Researcher: How does a nanobody grip a surface where positively charged arginine and lysine sit beside exposed aromatic rings? That is the problem at this site on a bacterial restriction system protein, an Mrr-like N-terminal domain-containing protein.

The target sequence is: MKKTDLPDLVIEALRHLGGQDEIVPIARYIWERYEAQLKASGDLYYTWQYDIRWAAQKLQDSGTLLKTRRGARSIWKLT

The starting nanobody is: QVQLQESGGGLVQAGGSLRLSCTTSGRTDSLDAVSWFRQAPGEEREFVGAIFLDDGLTYYADSVKGRFTISRDNAKNTFYLQMNSLKTEDTAVYYCAASENDQIPDEKKYKYWGQGTQVTVSS

The two are predicted to dock like this:
């Protein structure tokens, strides 16, 4: 698994979660389903939680995702 | 608005430790991250590490991993940079900065900056 695979996983997580959610539920979804692949991915095993923020930014830049907030919490929403 | 003030800089011997503080004032609930940057004379400003305020995730530059730790004291509105195993190449002015953006290595995304505090590591 590579850093560049993460945008598709963020989309998959958000679809499962009803189209929008906070970062921790999104990360939990990815971990619960891709733990083995993440563990086998070298440095990505240690950086993937940071790298999904990069992934969400790429999706927002392409118009696929909107970053919003609810108070102090980040909400990522599929457009 | 958010204001930031660093403290705790000084002179320390190589192998030693130092803790920097960044005291915040104002509303921090709009911030995504608080970060530390550093700049040595004649060099570009370098990302050191960050803490995300949403979930507390920390992220560090490779040059400081395992030696530096960022933490937060919500009761004091203060962020810390604990620096251990200091090297002469850690000598720099250290800045804390805050961003409403989660793309932490890009210093252009940081809206709020402190004035900097000098750290000097002697051999």
């Amino acid at each position: 698994m590579k850093k560049t695979d993460l945008p598709d996983l963020v989309i998959e997580a958000l679809r499962h979660l009803g189209g929008q959610d906070e970062i921790v539920p999104i990360a939990r979804y990815i971990w619960e389903r891709y733990e083995a692949q993440l563990k086998a991915s070298g440095d990505l095993y240690y950086t993937w939680q940071y790298d999904i923020r990069w992934a969400a930014q790429k999706l927002q830049d392409s118009g696929t995702l909107l970053k919003t907030r609810r108070g102090a919490r980040s909400i990522w929403k599929l457009t | 608005q958010v204001q930031l003030q660093e403290s705790g800089g000084g002179l320390v011997q190589a192998g030693g430790s130092l803790r920097l503080s960044c005291t915040t004032s104002g509303r921090t609930d709009s911030l995504d991250a608080v970060s530390w940057f550093r700049q040595a004379p004649g060099e570009e400003r370098e990302f050191v590490g960050a803490i995300f305020l949403d979930d507390g995730l920390t992220y560090y530059a490779d040059s400081v991993k395992g030696r530096f730790t960022i933490s937060r004291d919500n009761a004091k509105n203060t962020f810390y940079l604990q620096m251990n195993s200091l090297k002469t190449e850690d000598t720099a002015v250290y800045y804390c900065a805050a961003s409403e953006n989660d793309q932490i290595p890009d210093e252009k995304k940081y809206k709020y900056w402190g004035q900097g505090t000098q750290v000097t590591v002697s051999s």

Modeller: Every structure and binding outcome here is a computer prediction, with no measurement behind it. Numbering runs sequentially along each chain, without an antibody scheme. Each mutant is built on, and compared with, the best design so far, which we call the template.

Researcher: After changing aspartate 55 to serine in CDR2, does the nanobody bind more or less avidly?

Modeller: Far less avidly, the prediction suggests. Asp55 forms a salt bridge with the target's Arg53, whereas the serine mutant has no reliable bound position. Serine is short and neutral, so the missing charge pair is a likely cause.

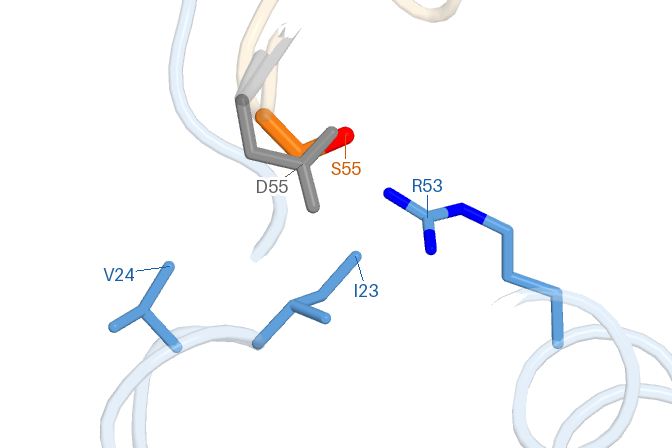
Aspartate 55 to serine, laid onto the template's pose near target Ile23, Val24 and Arg53, with the old side chain gray, the new one orange and target residues blue. In every panel, a dashed line is a polar contact in that particular model; the text goes by what most predictions agree on, which may be fewer bonds.

Researcher: Would changing tyrosine 59 to serine, also in CDR2, let the mutant outcompete the template?

Modeller: No, it is predicted to lose by a wide margin. Tyr59 rests against the target's Tyr50, and with serine no convincing complex emerges. A small hydroxyl side chain probably cannot replace the broad surface of the ring.

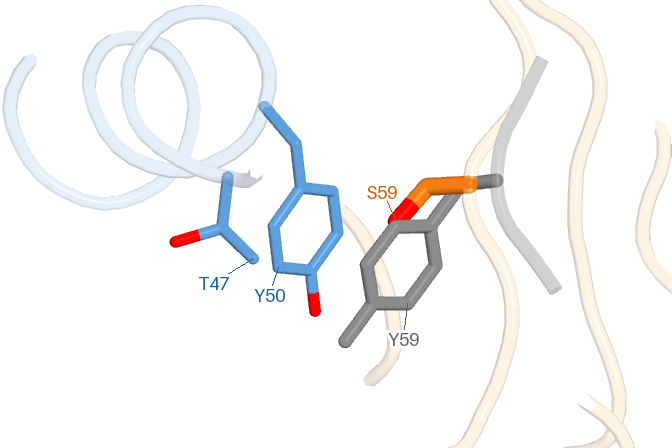
Tyrosine 59 to serine, with target Thr47 and Tyr50.

Researcher: Is binding worse or better with aspartate 55 changed to glycine?

Modeller: Predicted binding is much worse. Glycine has no side chain to pair with the target's Arg53, and the nanobody's placement becomes uncertain. It may also loosen the loop, but the loss of charge it shares with serine is the simpler explanation.

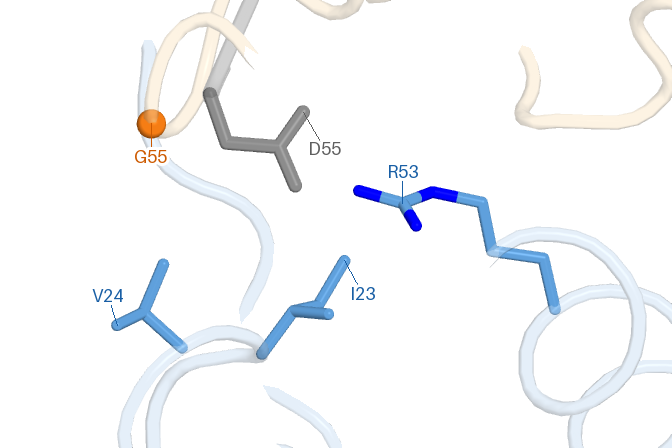
Aspartate 55 to glycine, with target Ile23, Val24 and Arg53.

Researcher: Would aspartate 102 to glutamine, in CDR3, make a stronger or weaker candidate?

Modeller: A far weaker one, as modelled. Asp102 lies against the target's Arg53 and forms a salt bridge with its Lys67. The mutant finds no dependable docking arrangement. Glutamine is both longer and uncharged, and either difference could matter beside these basic residues.

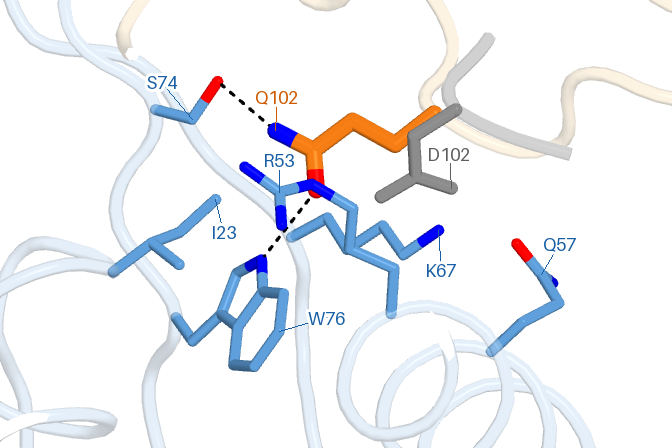
Aspartate 102 to glutamine, with target residues including Arg53, Gln57, Lys67 and Trp76.

Researcher: With tyrosine 110 changed to histidine in CDR3, does the nanobody hold on as well as before?

Modeller: Yes, and it is predicted to hold on better, so this mutant becomes the template. Neither residue makes lasting contact with the target. Elsewhere, the binder's Asp54 gains a backbone hydrogen bond to the target's Arg73. The effect may be indirect, through loop shape, but the contacts do not establish that.

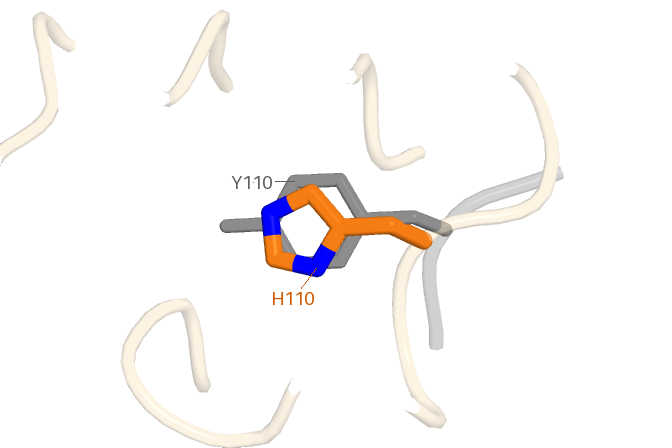
Tyrosine 110 to histidine, with no target residue close enough to draw.

Researcher: How does isoleucine 104 to valine, in CDR3, compare with this template?

Modeller: It is expected to outperform it, and Val104 is carried forward with His110. Both side chains lean on the target's Tyr50. The binder's Tyr59 now also meets the target's Thr47, while the new bond to Arg73 disappears. Valine keeps a branched, oily shape with one carbon fewer, which may let its neighbours settle closer.

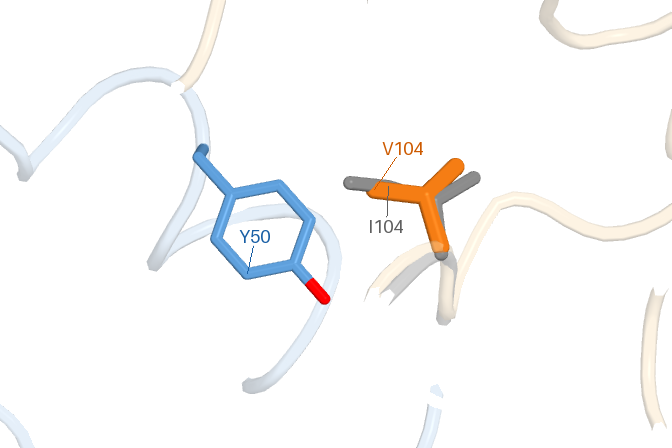
Isoleucine 104 to valine, with target Tyr50.

Researcher: After changing aspartate 102 to asparagine, is binding more or less avid?

Modeller: Much less avid, by prediction. Asn102 still lies against the target's Arg53 but has no salt bridge to Lys67. The binder's Asp32 takes up that lysine, and its Leu31 gains a backbone hydrogen bond to target Arg69. Meanwhile, binder Asp54 loses its contact with target Arg73 and its bond to the Ser74 backbone, and binder Tyr59 leaves Thr47. Asparagine is nearly the size of aspartate, so together with glutamine it points to a need for negative charge here.

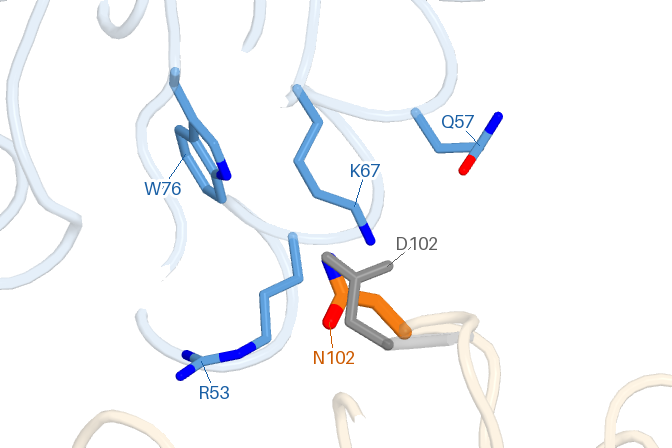
Aspartate 102 to asparagine, with target Arg53, Gln57, Lys67 and Trp76.

Researcher: Would a CDR1 mutant combining aspartate 29 to leucine and leucine 31 to tyrosine outcompete the template?

Modeller: No, it would be expected to lose heavily. Asp29 only grazes the target's Arg69, Gly71 and Ala72, and Leu29 grazes just Ala72. Position 31 brushes that arginine either way, and the binder's Tyr59 loses the target's Thr47. Removing an acid near an arginine may hurt, but such light contacts explain the large drop poorly, and neither change can be blamed alone.

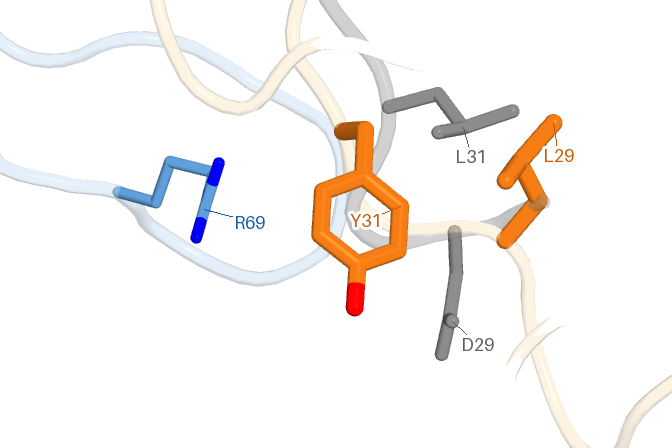
Aspartate 29 to leucine and leucine 31 to tyrosine, with target Arg69.

Researcher: Is binding worse or better with glutamine 103 to leucine plus proline 105 to glutamate, both in CDR3?

Modeller: Far worse, as computed. Gln103 hydrogen bonds to the backbone of the target's Arg53 and sits against its Gln57. Leucine touches Gln57 and nearby Trp54, but its side chain cannot make that bond. Pro105 rests on the target's Tyr50, which glutamate hardly reaches. The binder's Val104 gains a backbone hydrogen bond to Tyr50, while its Asp54 loses the bond to the target's Ser74 backbone. Either change, or both, could be responsible.

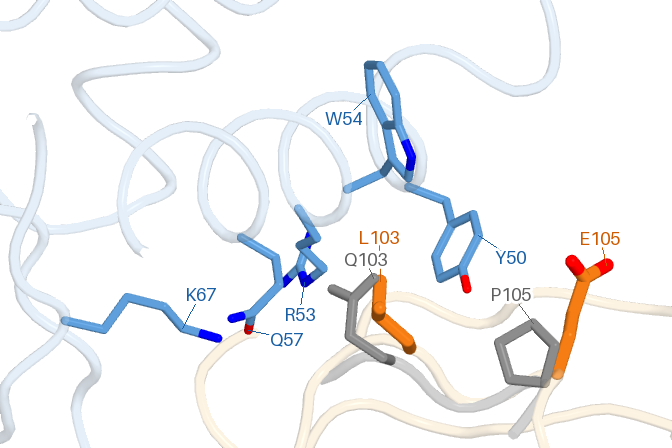
Glutamine 103 to leucine and proline 105 to glutamate, with target Tyr50, Arg53, Trp54, Gln57 and Lys67.

Researcher: Would lysine 111 to serine, in CDR3, give a stronger or weaker candidate?

Modeller: Neither; the prediction is about equivalent, so the template stays. Neither side chain consistently touches the target. The binder's Asp54 gains a salt bridge with the target's Arg73, showing that an added charge pair need not improve a design.

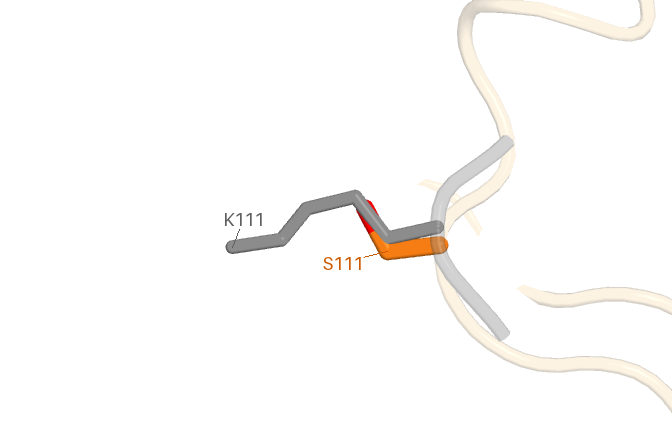
Lysine 111 to serine, with no target residue close enough to draw.

Researcher: With nearby lysine 109 changed to tyrosine, does the nanobody hold on as well?

Modeller: Yes, about as well in the prediction, and the change is not kept. Position 109 has no persistent target contact before or after. As at 111, removing a positive charge away from the interface seems to offer little, even against a basic site.

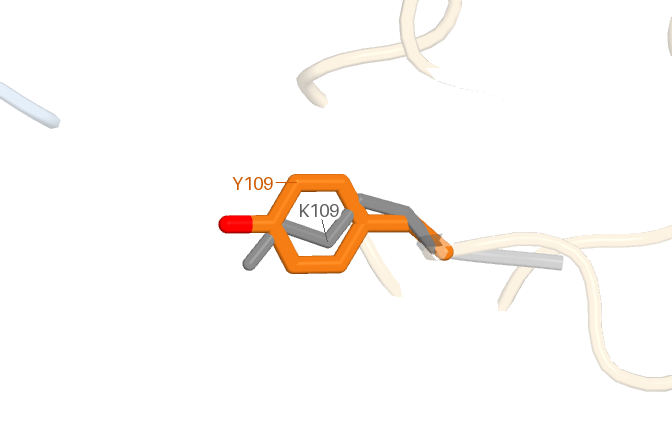
Lysine 109 to tyrosine, with no target residue near enough to show.

Researcher: How does aspartate 32 to glutamate, in CDR1, compare with the template?

Modeller: It probably matches it in predicted binding, so Asp32 stays. Both acids form a salt bridge with the target's Arg69. The longer glutamate also hydrogen bonds to the target's Ser74, without evident benefit. The charge pair apparently tolerates either length.

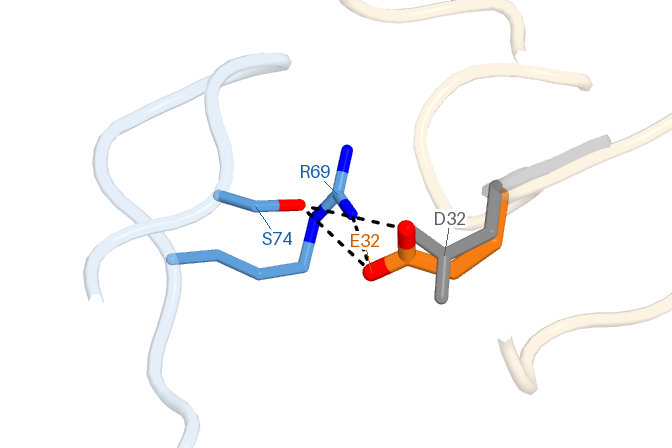
Aspartate 32 to glutamate, with target Arg69 and Ser74.

Researcher: After phenylalanine 52 to leucine in CDR2 and asparagine 101 to serine in CDR3, does the nanobody bind more or less avidly?

Modeller: More avidly, the prediction suggests, and both changes enter the template. Leu52 nestles against the target's Tyr50 and Arg53 as phenylalanine does, while neither residue at binder position 101 keeps a target contact. The binder's Asp102 and Val104 gain backbone hydrogen bonds to Tyr50. Smaller side chains may let CDR3 seat better, though the credit cannot be assigned to either change.

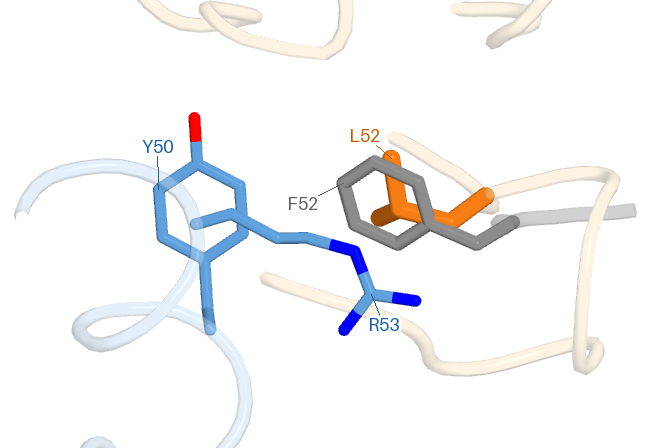
Phenylalanine 52 to leucine, with target Tyr50 and Arg53.

Researcher: Would the glutamine 103 to tyrosine mutant outcompete that template?

Modeller: No, it is predicted to fall far behind. Glutamine bonds to the target's Arg53 backbone and touches its Gln57, but with tyrosine no trustworthy binding position appears. The bulky ring plausibly cannot fit where the slender amide does.

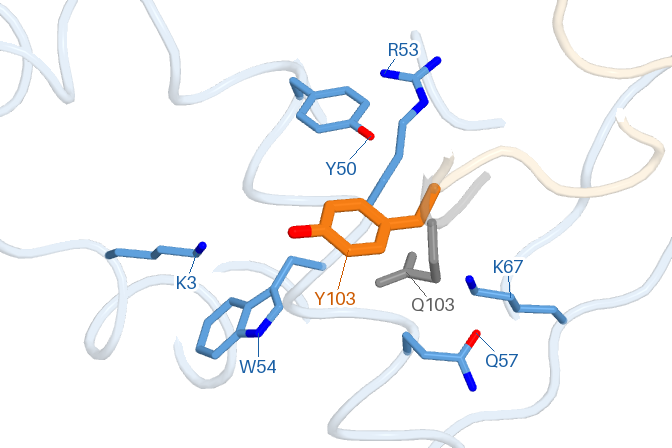
Glutamine 103 to tyrosine, with target residues including Tyr50, Arg53, Trp54 and Gln57.

Researcher: Is binding worse or better with aspartate 54 to glutamate, in CDR2?

Modeller: Neither; computed binding is essentially unchanged, and Asp54 stays. Both acids lie against the target's Arg73 and hydrogen bond to the backbone and side chain of its Ser74. Glutamate also presses against that serine, so there seems to be room for the extra carbon but no reward.

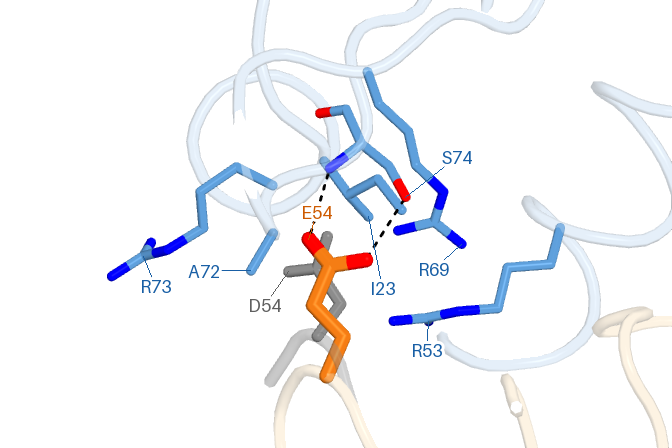
Aspartate 54 to glutamate, with target residues including Arg69, Arg73 and Ser74.

Researcher: Would glutamine 103 to histidine make a stronger or weaker candidate?

Modeller: A much weaker one, by prediction. Histidine gives up the contacts with the target's Arg53 and Gln57 and merely skims its Tyr50, while the binder's Pro105 comes away from that ring. Polarity alone seems insufficient. Glutamine's reach and geometry probably matter, which also fits the tyrosine and leucine mutants.

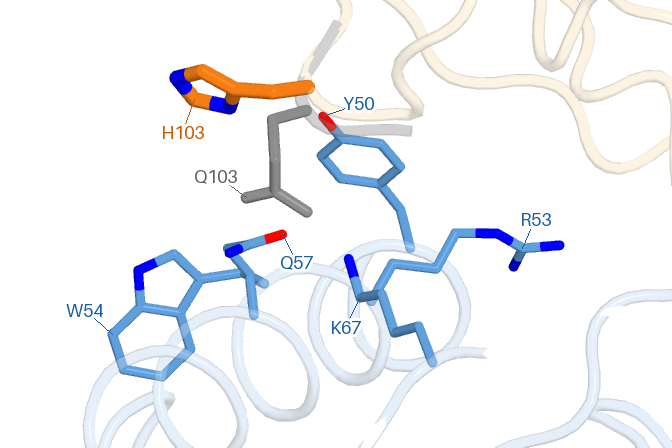
Glutamine 103 to histidine, with target Tyr50, Arg53, Trp54, Gln57 and Lys67.

Researcher: Which design comes out best overall?

Modeller: The one combining tyrosine 110 to histidine, isoleucine 104 to valine, phenylalanine 52 to leucine and asparagine 101 to serine. It is predicted to bind far better than the starting nanobody, with a confidently modelled interface.

Its sequence is: QVQLQESGGGLVQAGGSLRLSCTTSGRTDSLDAVSWFRQAPGEEREFVGAILLDDGLTYYADSVKGRFTISRDNAKNTFYLQMNSLKTEDTAVYYCAASESDQVPDEKKHKYWGQGTQVTVSS

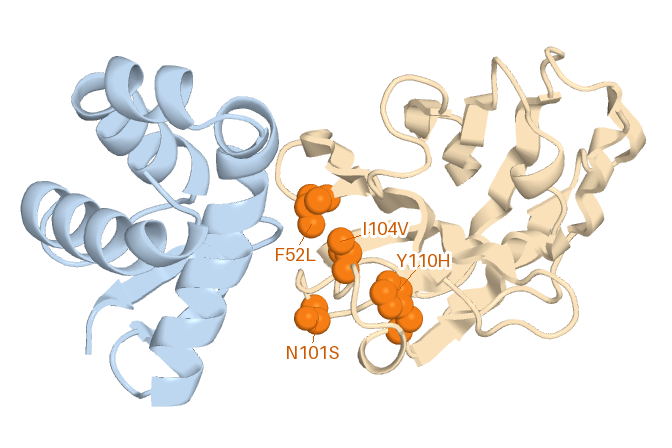
The whole final complex, with the target pale blue, the binder pale orange and the side chains that differ from the start as orange spheres.

Researcher: What does this target want from a binder?

Modeller: The predictions favor acids facing its basic residues: binder Asp55 opposite Arg53, and binder Asp102 opposite Lys67. Either aspartate or glutamate serves at position 32, facing target Arg69, and at 54, beside target Arg73 and Ser74. Position 103 favors glutamine, bonded to the target's Arg53 backbone.

Around the target's Tyr50, they favor a snug, largely hydrophobic cluster of the binder's Leu52, Leu57, Tyr59, Val104 and Pro105, supported by hydrogen bonds from the CDR3 backbone. Away from the interface, histidine is preferred to tyrosine at 110. They argue against neutralizing 55 or 102, shrinking Tyr59 to serine, putting a ring at 103, or pairing Leu29 with Tyr31 or Leu103 with Glu105.